The target is a bacterial response regulator, or possibly one domain of it. The binding site combines helical residues, both hydrophobic and charged, with neighbouring loops. The binder is a nanobody of 120 residues.

Target sequence: MQSPTKRCAERGLCGRARRYPRRHERDGPSPNANPGAPRTEGSRLSLRILIIEDVPANMALTASILQGAGHAPMQATDALTGLEMARSGSPDLILMDIQLPGMDGLAATRLLKDDARTRNVPVVALTAYAMKGDEDRMRAAGCDGYVAKPIRYRELLAAIDAALPHG

Starting nanobody: DVQLVESGGGLVQPGGSLRLSCAASGDFLYITRMGWYRQAPGKQRELVATITFFGDTEYADSVKGRFTISRDNAKNTVYLQMNSLRPEDTAVYYCNARPILRDYIPEDYWGQGTLVTVSS

This is the structural model for those sequences.
Amino acid sequence: MQSPTKRCAERGLCGRARRYPRRHERDGPSPNANPGAPRTEGSRLSLRILIIEDVPANMALTASILQGAGHAPMQATDALTGLEMARSGSPDLILMDIQLPGMDGLAATRLLKDDARTRNVPVVALTAYAMKGDEDRMRAAGCDGYVAKPIRYRELLAAIDAALPHG
Amino acid sequence: DVQLVESGGGLVQPGGSLRLSCAASGDFLYITRMGWYRQAPGKQRELVATITFFGDTEYADSVKGRFTISRDNAKNTVYLQMNSLRPEDTAVYYCNARPILRDYIPEDYWGQGTLVTVSS
């Protein structure tokens, strides 16, 4: 299993993941735990990350990667439950599987981005495809980035880091 | 491609009640926000009440305590229960909705309006 090139990993992933620039490196709600310094690999915040995924194997893989990186996964197996958890649980970031039964993940993302309680929570899409038309739809829905399936450890963590507001 | 149909308007005496309904139909995924606006003769259209997909509500000060907005997400329908009506509530009431279209871009749509007259 191959990691992306350093350039792609630093800016979002070429062809398999991408961070969409909506940024102004938000002065966002993150605590000011040294905002001027780049994070090191051995020093990282534990984030509360909501995973919205209906396939148990994908959920288990994603949660395992997050736990191994020191994060606290929150898990929802359908869009409506995930939306409720986002509003009540105040996650630091959401991983949204685009291909959910019922309400699709892009519609769910649009609802989150139009909601005052959740509009500032970064949303990273998990998608089987990242073709040009898919990227346009992800941007229109308000996704802050994406990761192509199958989910790979370093690609997921890089996409999460890229989507977070940095001071 | 999206249509909003209001119903429930009419003539009522002061102190009376009416319930407005607005059903959305057409080519959309979900509706982020629905609401009611009103326009009295010679006045600008003003907000009456809105309700989000999640049930969060907002009311104009002039109707708080008298009007209640609710929605049924499965039917894409918004309701306005209007109690303790006053002559000042006389207006054409317009339904507004903000559906998410197939390209995931939300857009605002308006109904044709339903007349509410509060008169002795």

Residues are numbered sequentially along each chain, not by an antibody convention. All structures and binding changes here are computed, and none is measured experimentally.

In the starting model, Tyr30 and Thr32 of CDR1, Phe53, Phe54 and Asp56 of CDR2, and Arg98, Ile100, Tyr104 and Pro106 of CDR3 meet the target. Every substitution is made in the nanobody, and each mutant is compared with the parent sequence, meaning the best design so far.

## Position 101

Changing Leu101 to Gly in CDR3 gives a mutant predicted to bind much worse. Neither residue holds a steady contact with the target, so contacts do not explain the loss. Glycine may loosen the loop or remove internal packing that supports it.

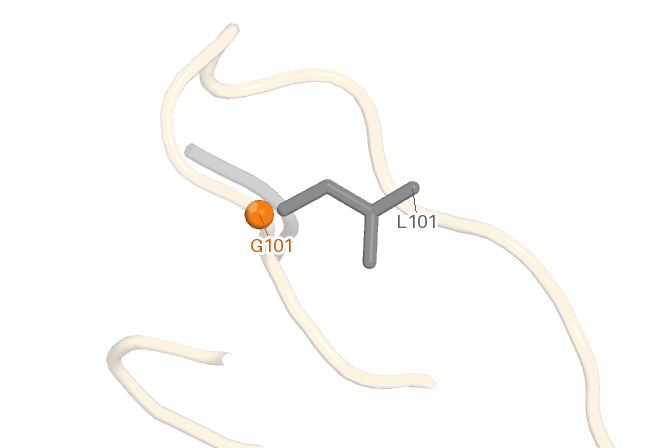
Leu101 to Gly, with no target residue near enough to draw; close-ups show old side chains in gray, new ones in orange and target residues in blue. These views use one predicted model apiece and draw its polar contacts as dashes; the text follows the consensus of the predictions, so the two can differ.

## Position 106

The Pro106 to Ala mutant scores above the parent sequence and replaces it. Proline packs against the target's Arg110, whereas alanine only grazes the target's Asp114. The gain is not evident from these contacts; removing the proline ring may let CDR3 settle more favorably.

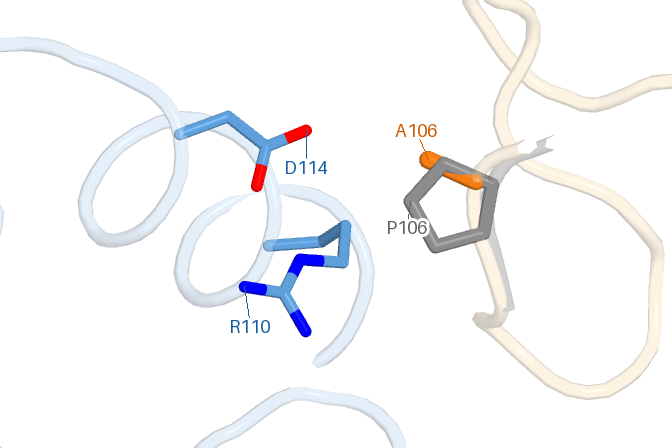
Pro106 to Ala beside target Arg110 and Asp114.

## Positions 52 and 105

With Thr52 to Asn and Ile105 to Gly, the nanobody is predicted to bind better, and both substitutions are kept. Asn52 brushes target Arg87 and Asp115, where threonine had no steady partner. Position 105 remains in marginal contact with target Ala140, while the nanobody's Tyr104 stops packing on that residue. These small shifts offer no clear explanation, and neither substitution can be credited alone.

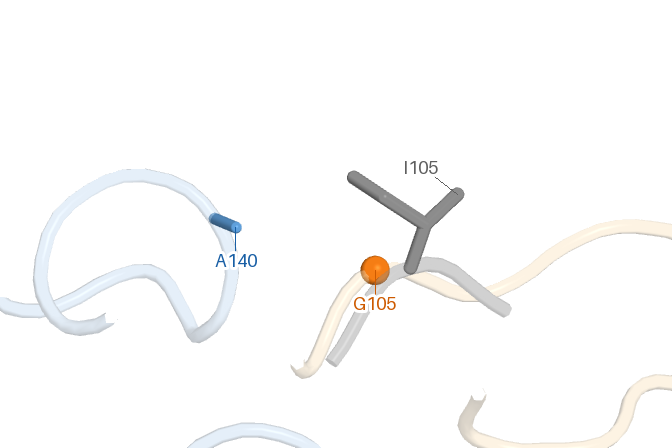
Ile105 to Gly near target Ala140.

## Positions 32 and 103

Combining Thr32 to Arg with Asp103 to Pro yields a mutant that scores far below the parent sequence. In the parent, Thr32 packs against target Leu111 and Asp114 and hydrogen-bonds to the latter, while Asp103 just reaches target Arg137 and Ala140. The mutant cannot be placed reliably on the target. Arginine could in principle pair with Asp114 but may be too long here, and proline may distort CDR3.

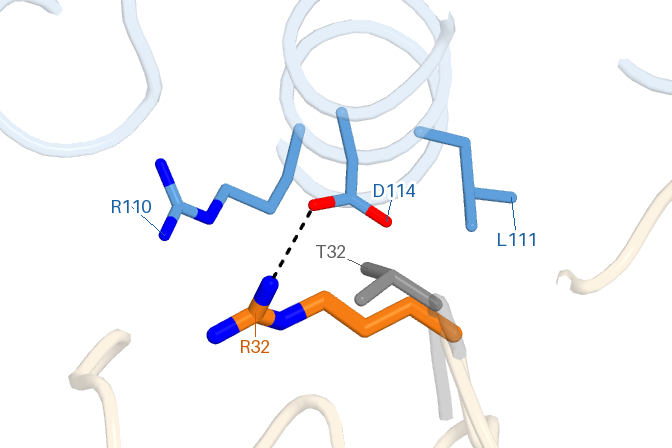
Thr32 to Arg with target Arg110, Leu111 and Asp114.

## Positions 32 and 105

Thr32 to Lys, together with Gly105 to Tyr, is predicted to bind much worse. No dependable binding arrangement emerges. Lysine may crowd the space threonine fills beside target Leu111 and Asp114, though the ring introduced near target Ala140 could also be responsible.

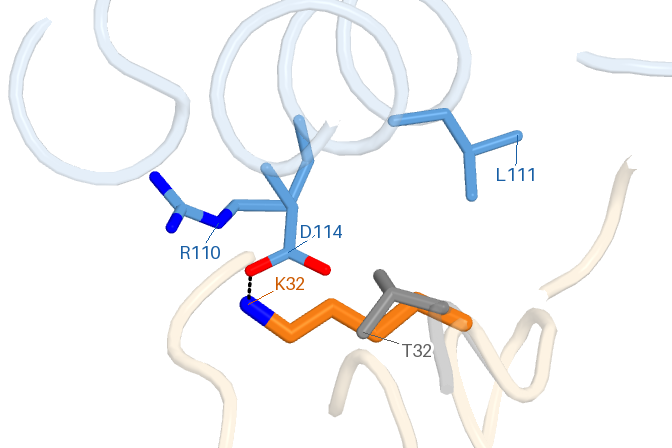
Thr32 to Lys with target Arg110, Leu111 and Asp114.

## Positions 30 and 100

A mutant carrying Tyr30 to Trp and Ile100 to Val scores well below the parent sequence. Trp30 retains tyrosine's contact with target Met103 but loses Ala107. The shorter Val100 still meets target Arg110 but no longer reaches Leu111. Both substitutions give up hydrophobic packing, so either could account for the decline.

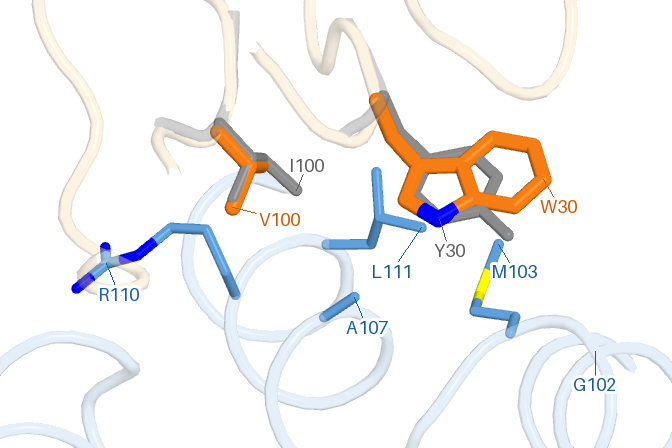
Tyr30 to Trp and Ile100 to Val among target Met103, Ala107, Arg110 and Leu111.

## Position 32

On its own, Thr32 to Tyr is predicted to bind far worse. Threonine's fit against target Leu111 and Asp114 gives way to an uncertain model of the complex. Taken with the arginine and lysine mutants, this suggests that position 32 has little room for a large side chain.

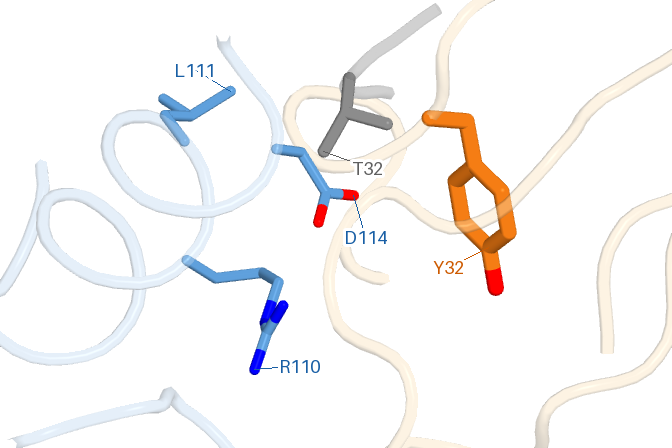
Thr32 to Tyr, overlaid on the parent's pose, with target Arg110, Leu111 and Asp114.

## Position 104

Substituting Tyr104 to Asp leaves the nanobody scoring far below the parent sequence. The tyrosine hydrogen-bonds to the target's Asp104 and packs against that residue, Leu106, Ala107, Arg137 and Ala141. The mutant has no credible docking. Aspartate probably fails to cover this surface, and it would bring a negative charge toward the target's own aspartate.

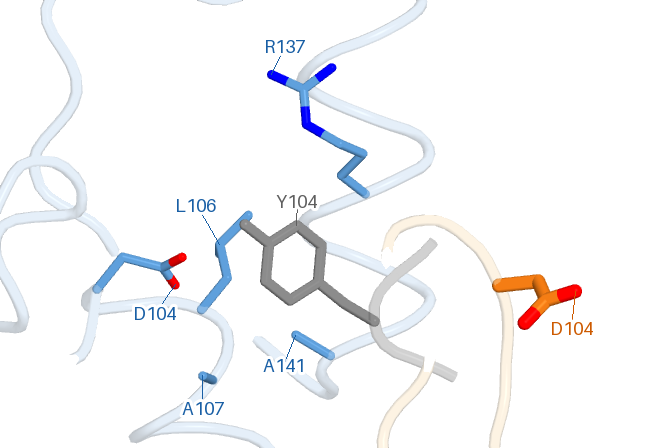
Tyr104 to Asp, overlaid on the parent's pose, with target Asp104, Leu106, Ala107, Arg137 and Ala141.

## Position 56

The Asp56 to Leu mutant is predicted to bind much worse. Aspartate forms salt bridges with target Arg87 and Arg117, whereas leucine merely rests against Arg117. The substitution removes a like charge near target Asp115, and the nanobody gains a hydrogen bond from Asn52 to Asp115 and packing from Phe54 to Leu111. The lost salt bridges appear to outweigh these benefits.

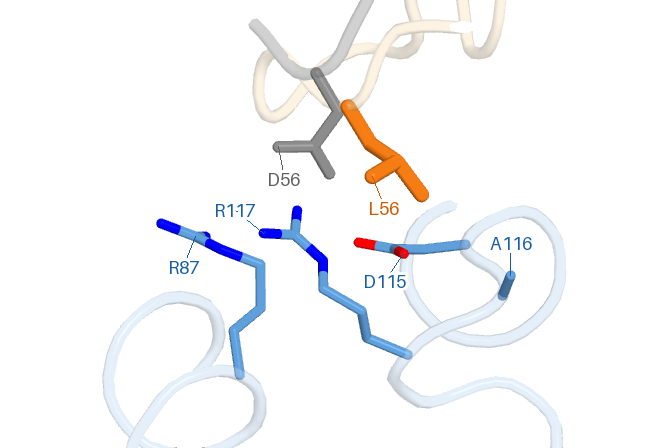
Asp56 to Leu near target Arg87, Asp115 and Arg117.

## Positions 30, 52, 56 and 103

Made together, Tyr30 to Arg, Asn52 to Lys, Asp56 to Tyr and Asp103 to Tyr score far below the parent sequence. The mutant's placement is too uncertain to assign contacts. It forfeits the ring that lies on target Met103 and Ala107 and the acid that pairs with target Arg87 and Arg117, while Lys52 adds positive charge near Arg87. The individual effects cannot be separated.

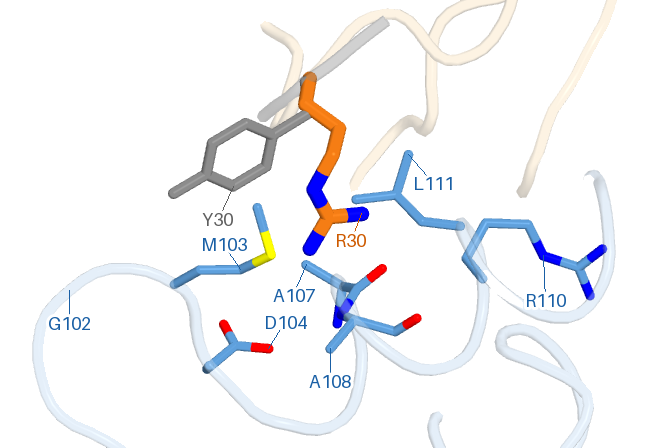
Tyr30 to Arg, overlaid on the parent's pose, with nearby target residues including Met103 and Ala107.

## Position 104

With Tyr104 to Val, the design is predicted to bind far worse, and its position on the target is unresolved. Valine avoids aspartate's charge, but it is probably too short to span target Leu106, Ala107 and Ala141, and it cannot hydrogen-bond to target Asp104.

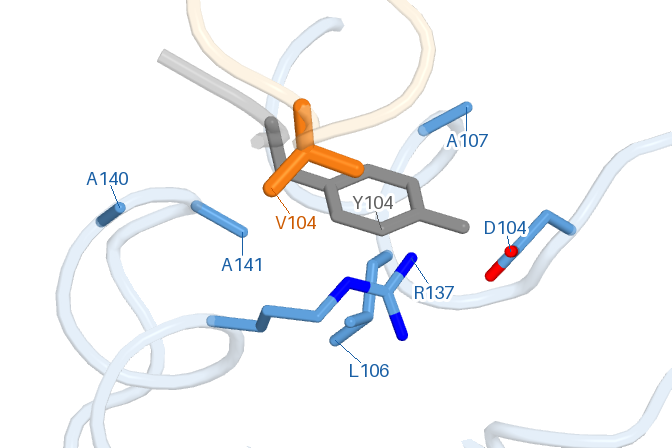
Tyr104 to Val with nearby target residues including Asp104, Leu106, Ala107 and Ala141.

## Position 104

The Tyr104 to Phe mutant scores well below the parent sequence. Its ring packs against the same target residues as tyrosine, but the hydrogen bond to target Asp104 is gone. Because only the hydroxyl is removed, that bond is the likeliest explanation. None of the replacements so far reproduces tyrosine's combination of ring and donor.

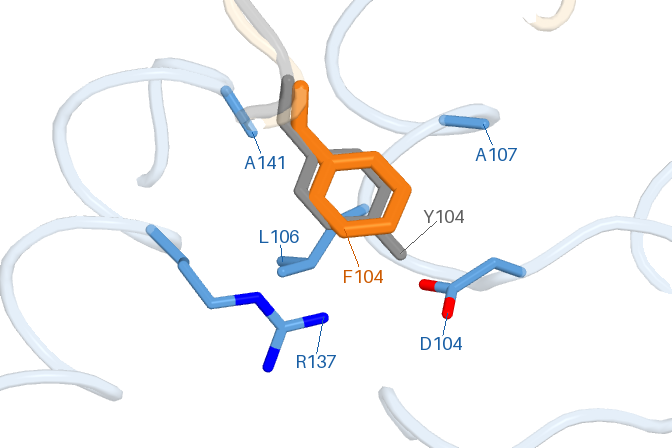
Tyr104 to Phe with target Asp104, Leu106, Ala107, Arg137 and Ala141.

## Position 53

Changing Phe53 to Asp produces a mutant predicted to bind much worse. Phenylalanine lies on a hydrophobic patch formed by target Leu80, Met103 and Leu111, and no trustworthy complex is modelled with aspartate there. A small charged group would be costly to strip of water and would leave much of the patch uncovered.

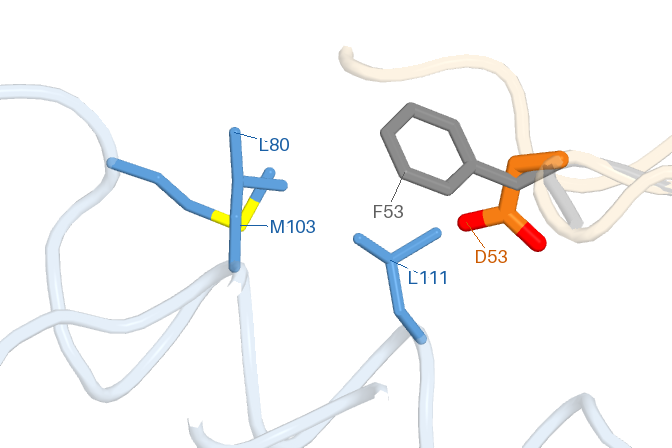
Phe53 to Asp, overlaid on the parent's pose, with target Leu80, Met103 and Leu111.

## Position 54

Phe54 to Gln scores far below the parent sequence. The ring packs against target Leu83, Arg87 and Asp115, while the mutant's binding mode remains undefined. Although some of these neighbours are charged, a flexible polar side chain seems a poor substitute for a broad, flat surface.

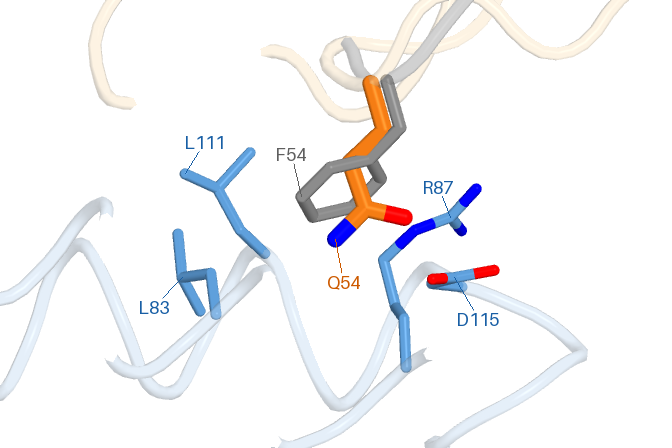
Phe54 to Gln, overlaid on the parent's pose, with target Leu83, Arg87, Leu111 and Asp115.

## Positions 32, 57, 99 and 107

The combination of Thr32 to Val, Thr57 to Ile, Pro99 to Leu and Glu107 to Asp is predicted to bind better and becomes the parent sequence. Val32 still packs on target Asp114 but loses the hydrogen bond and the Leu111 contact. The nanobody's Arg98 now packs against Asp114 in addition to forming a salt bridge with it.

The other substituted positions have no steady target contacts before or after, so any contribution is probably indirect. No single substitution can claim the gain, but valine's similarity to threonine fits the idea that size matters at position 32.

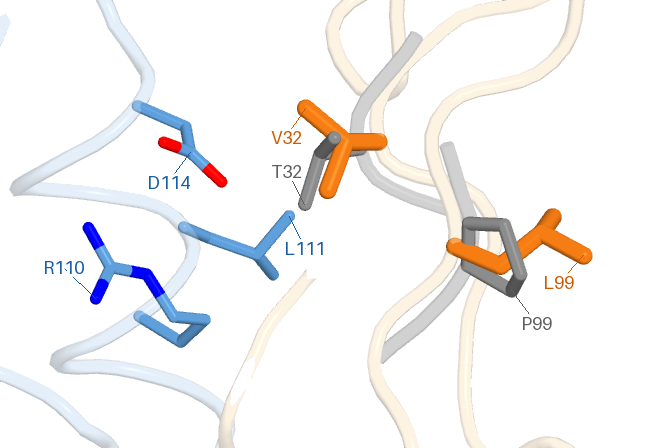
Thr32 to Val and Pro99 to Leu with target Arg110, Leu111 and Asp114.

## Positions 100 and 104

Pairing Ile100 to Phe with Tyr104 to Leu gives a mutant that scores far below the parent sequence. It cannot be docked with any certainty. Leucine lacks the ring and the hydroxyl that reaches target Asp104, which alone might explain the result. Whether phenylalanine could take isoleucine's place against target Arg110 and Leu111 remains open.

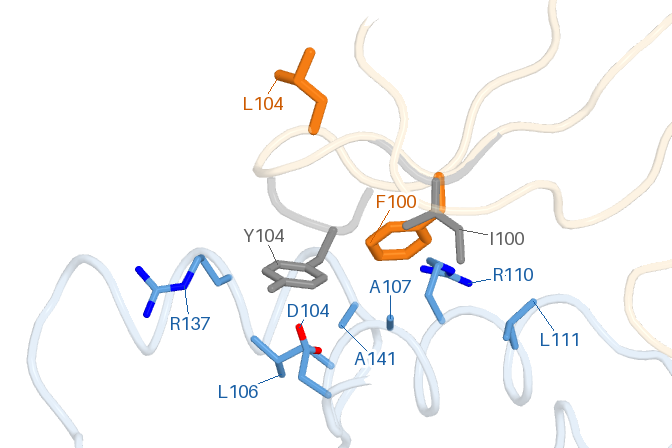
Ile100 to Phe and Tyr104 to Leu, overlaid on the parent's pose, with target residues including Asp104, Leu106, Arg110 and Leu111.

## The resulting design

The best design carries Thr32 to Val, Thr52 to Asn, Thr57 to Ile, Pro99 to Leu, Ile105 to Gly, Pro106 to Ala and Glu107 to Asp. It is predicted to bind far better than the starting nanobody, and its interface is modelled with confidence.

Final sequence: DVQLVESGGGLVQPGGSLRLSCAASGDFLYIVRMGWYRQAPGKQRELVATINFFGDIEYADSVKGRFTISRDNAKNTVYLQMNSLRPEDTAVYYCNARLILRDYGADDYWGQGTLVTVSS

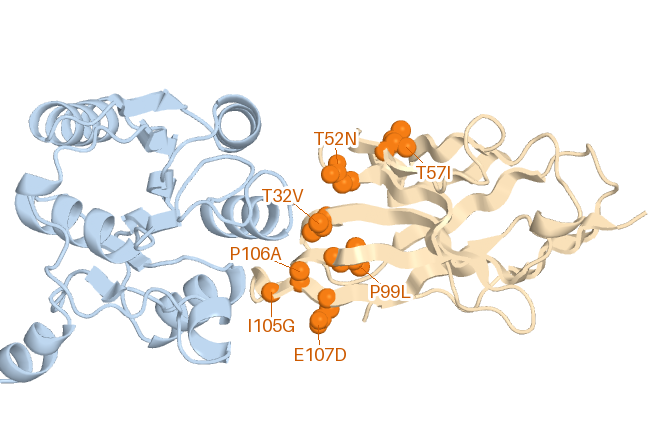
The final complex, with the target in pale blue, the nanobody in pale orange and side chains that differ from the start as orange spheres.

## What the predictions favor

The predictions favor aromatic side chains at the main packing positions. Phe53 covers target Leu80, Met103 and Leu111, Phe54 lies against target Leu83 and Arg87, and Tyr104 supplies both a ring and a hydrogen bond to target Asp104. Tyr30 on target Met103 and Ala107, and Ile100 on target Arg110 and Leu111, also seem worth keeping, although they are only changed in combinations.

Charge pairing complements this packing. An acid is favored at position 56, facing target Arg87 and Arg117, while Arg98, never varied, pairs with target Asp114. Position 32 suits a small branched residue such as threonine or valine. Alanine is preferred to proline at position 106, where it rests on target Arg110 in the final model.

The computed results argue against bulk at position 32, aspartate at 53, glutamine at 54, loss of the acid at 56, glycine at 101 and loss of tyrosine's ring or hydroxyl at 104.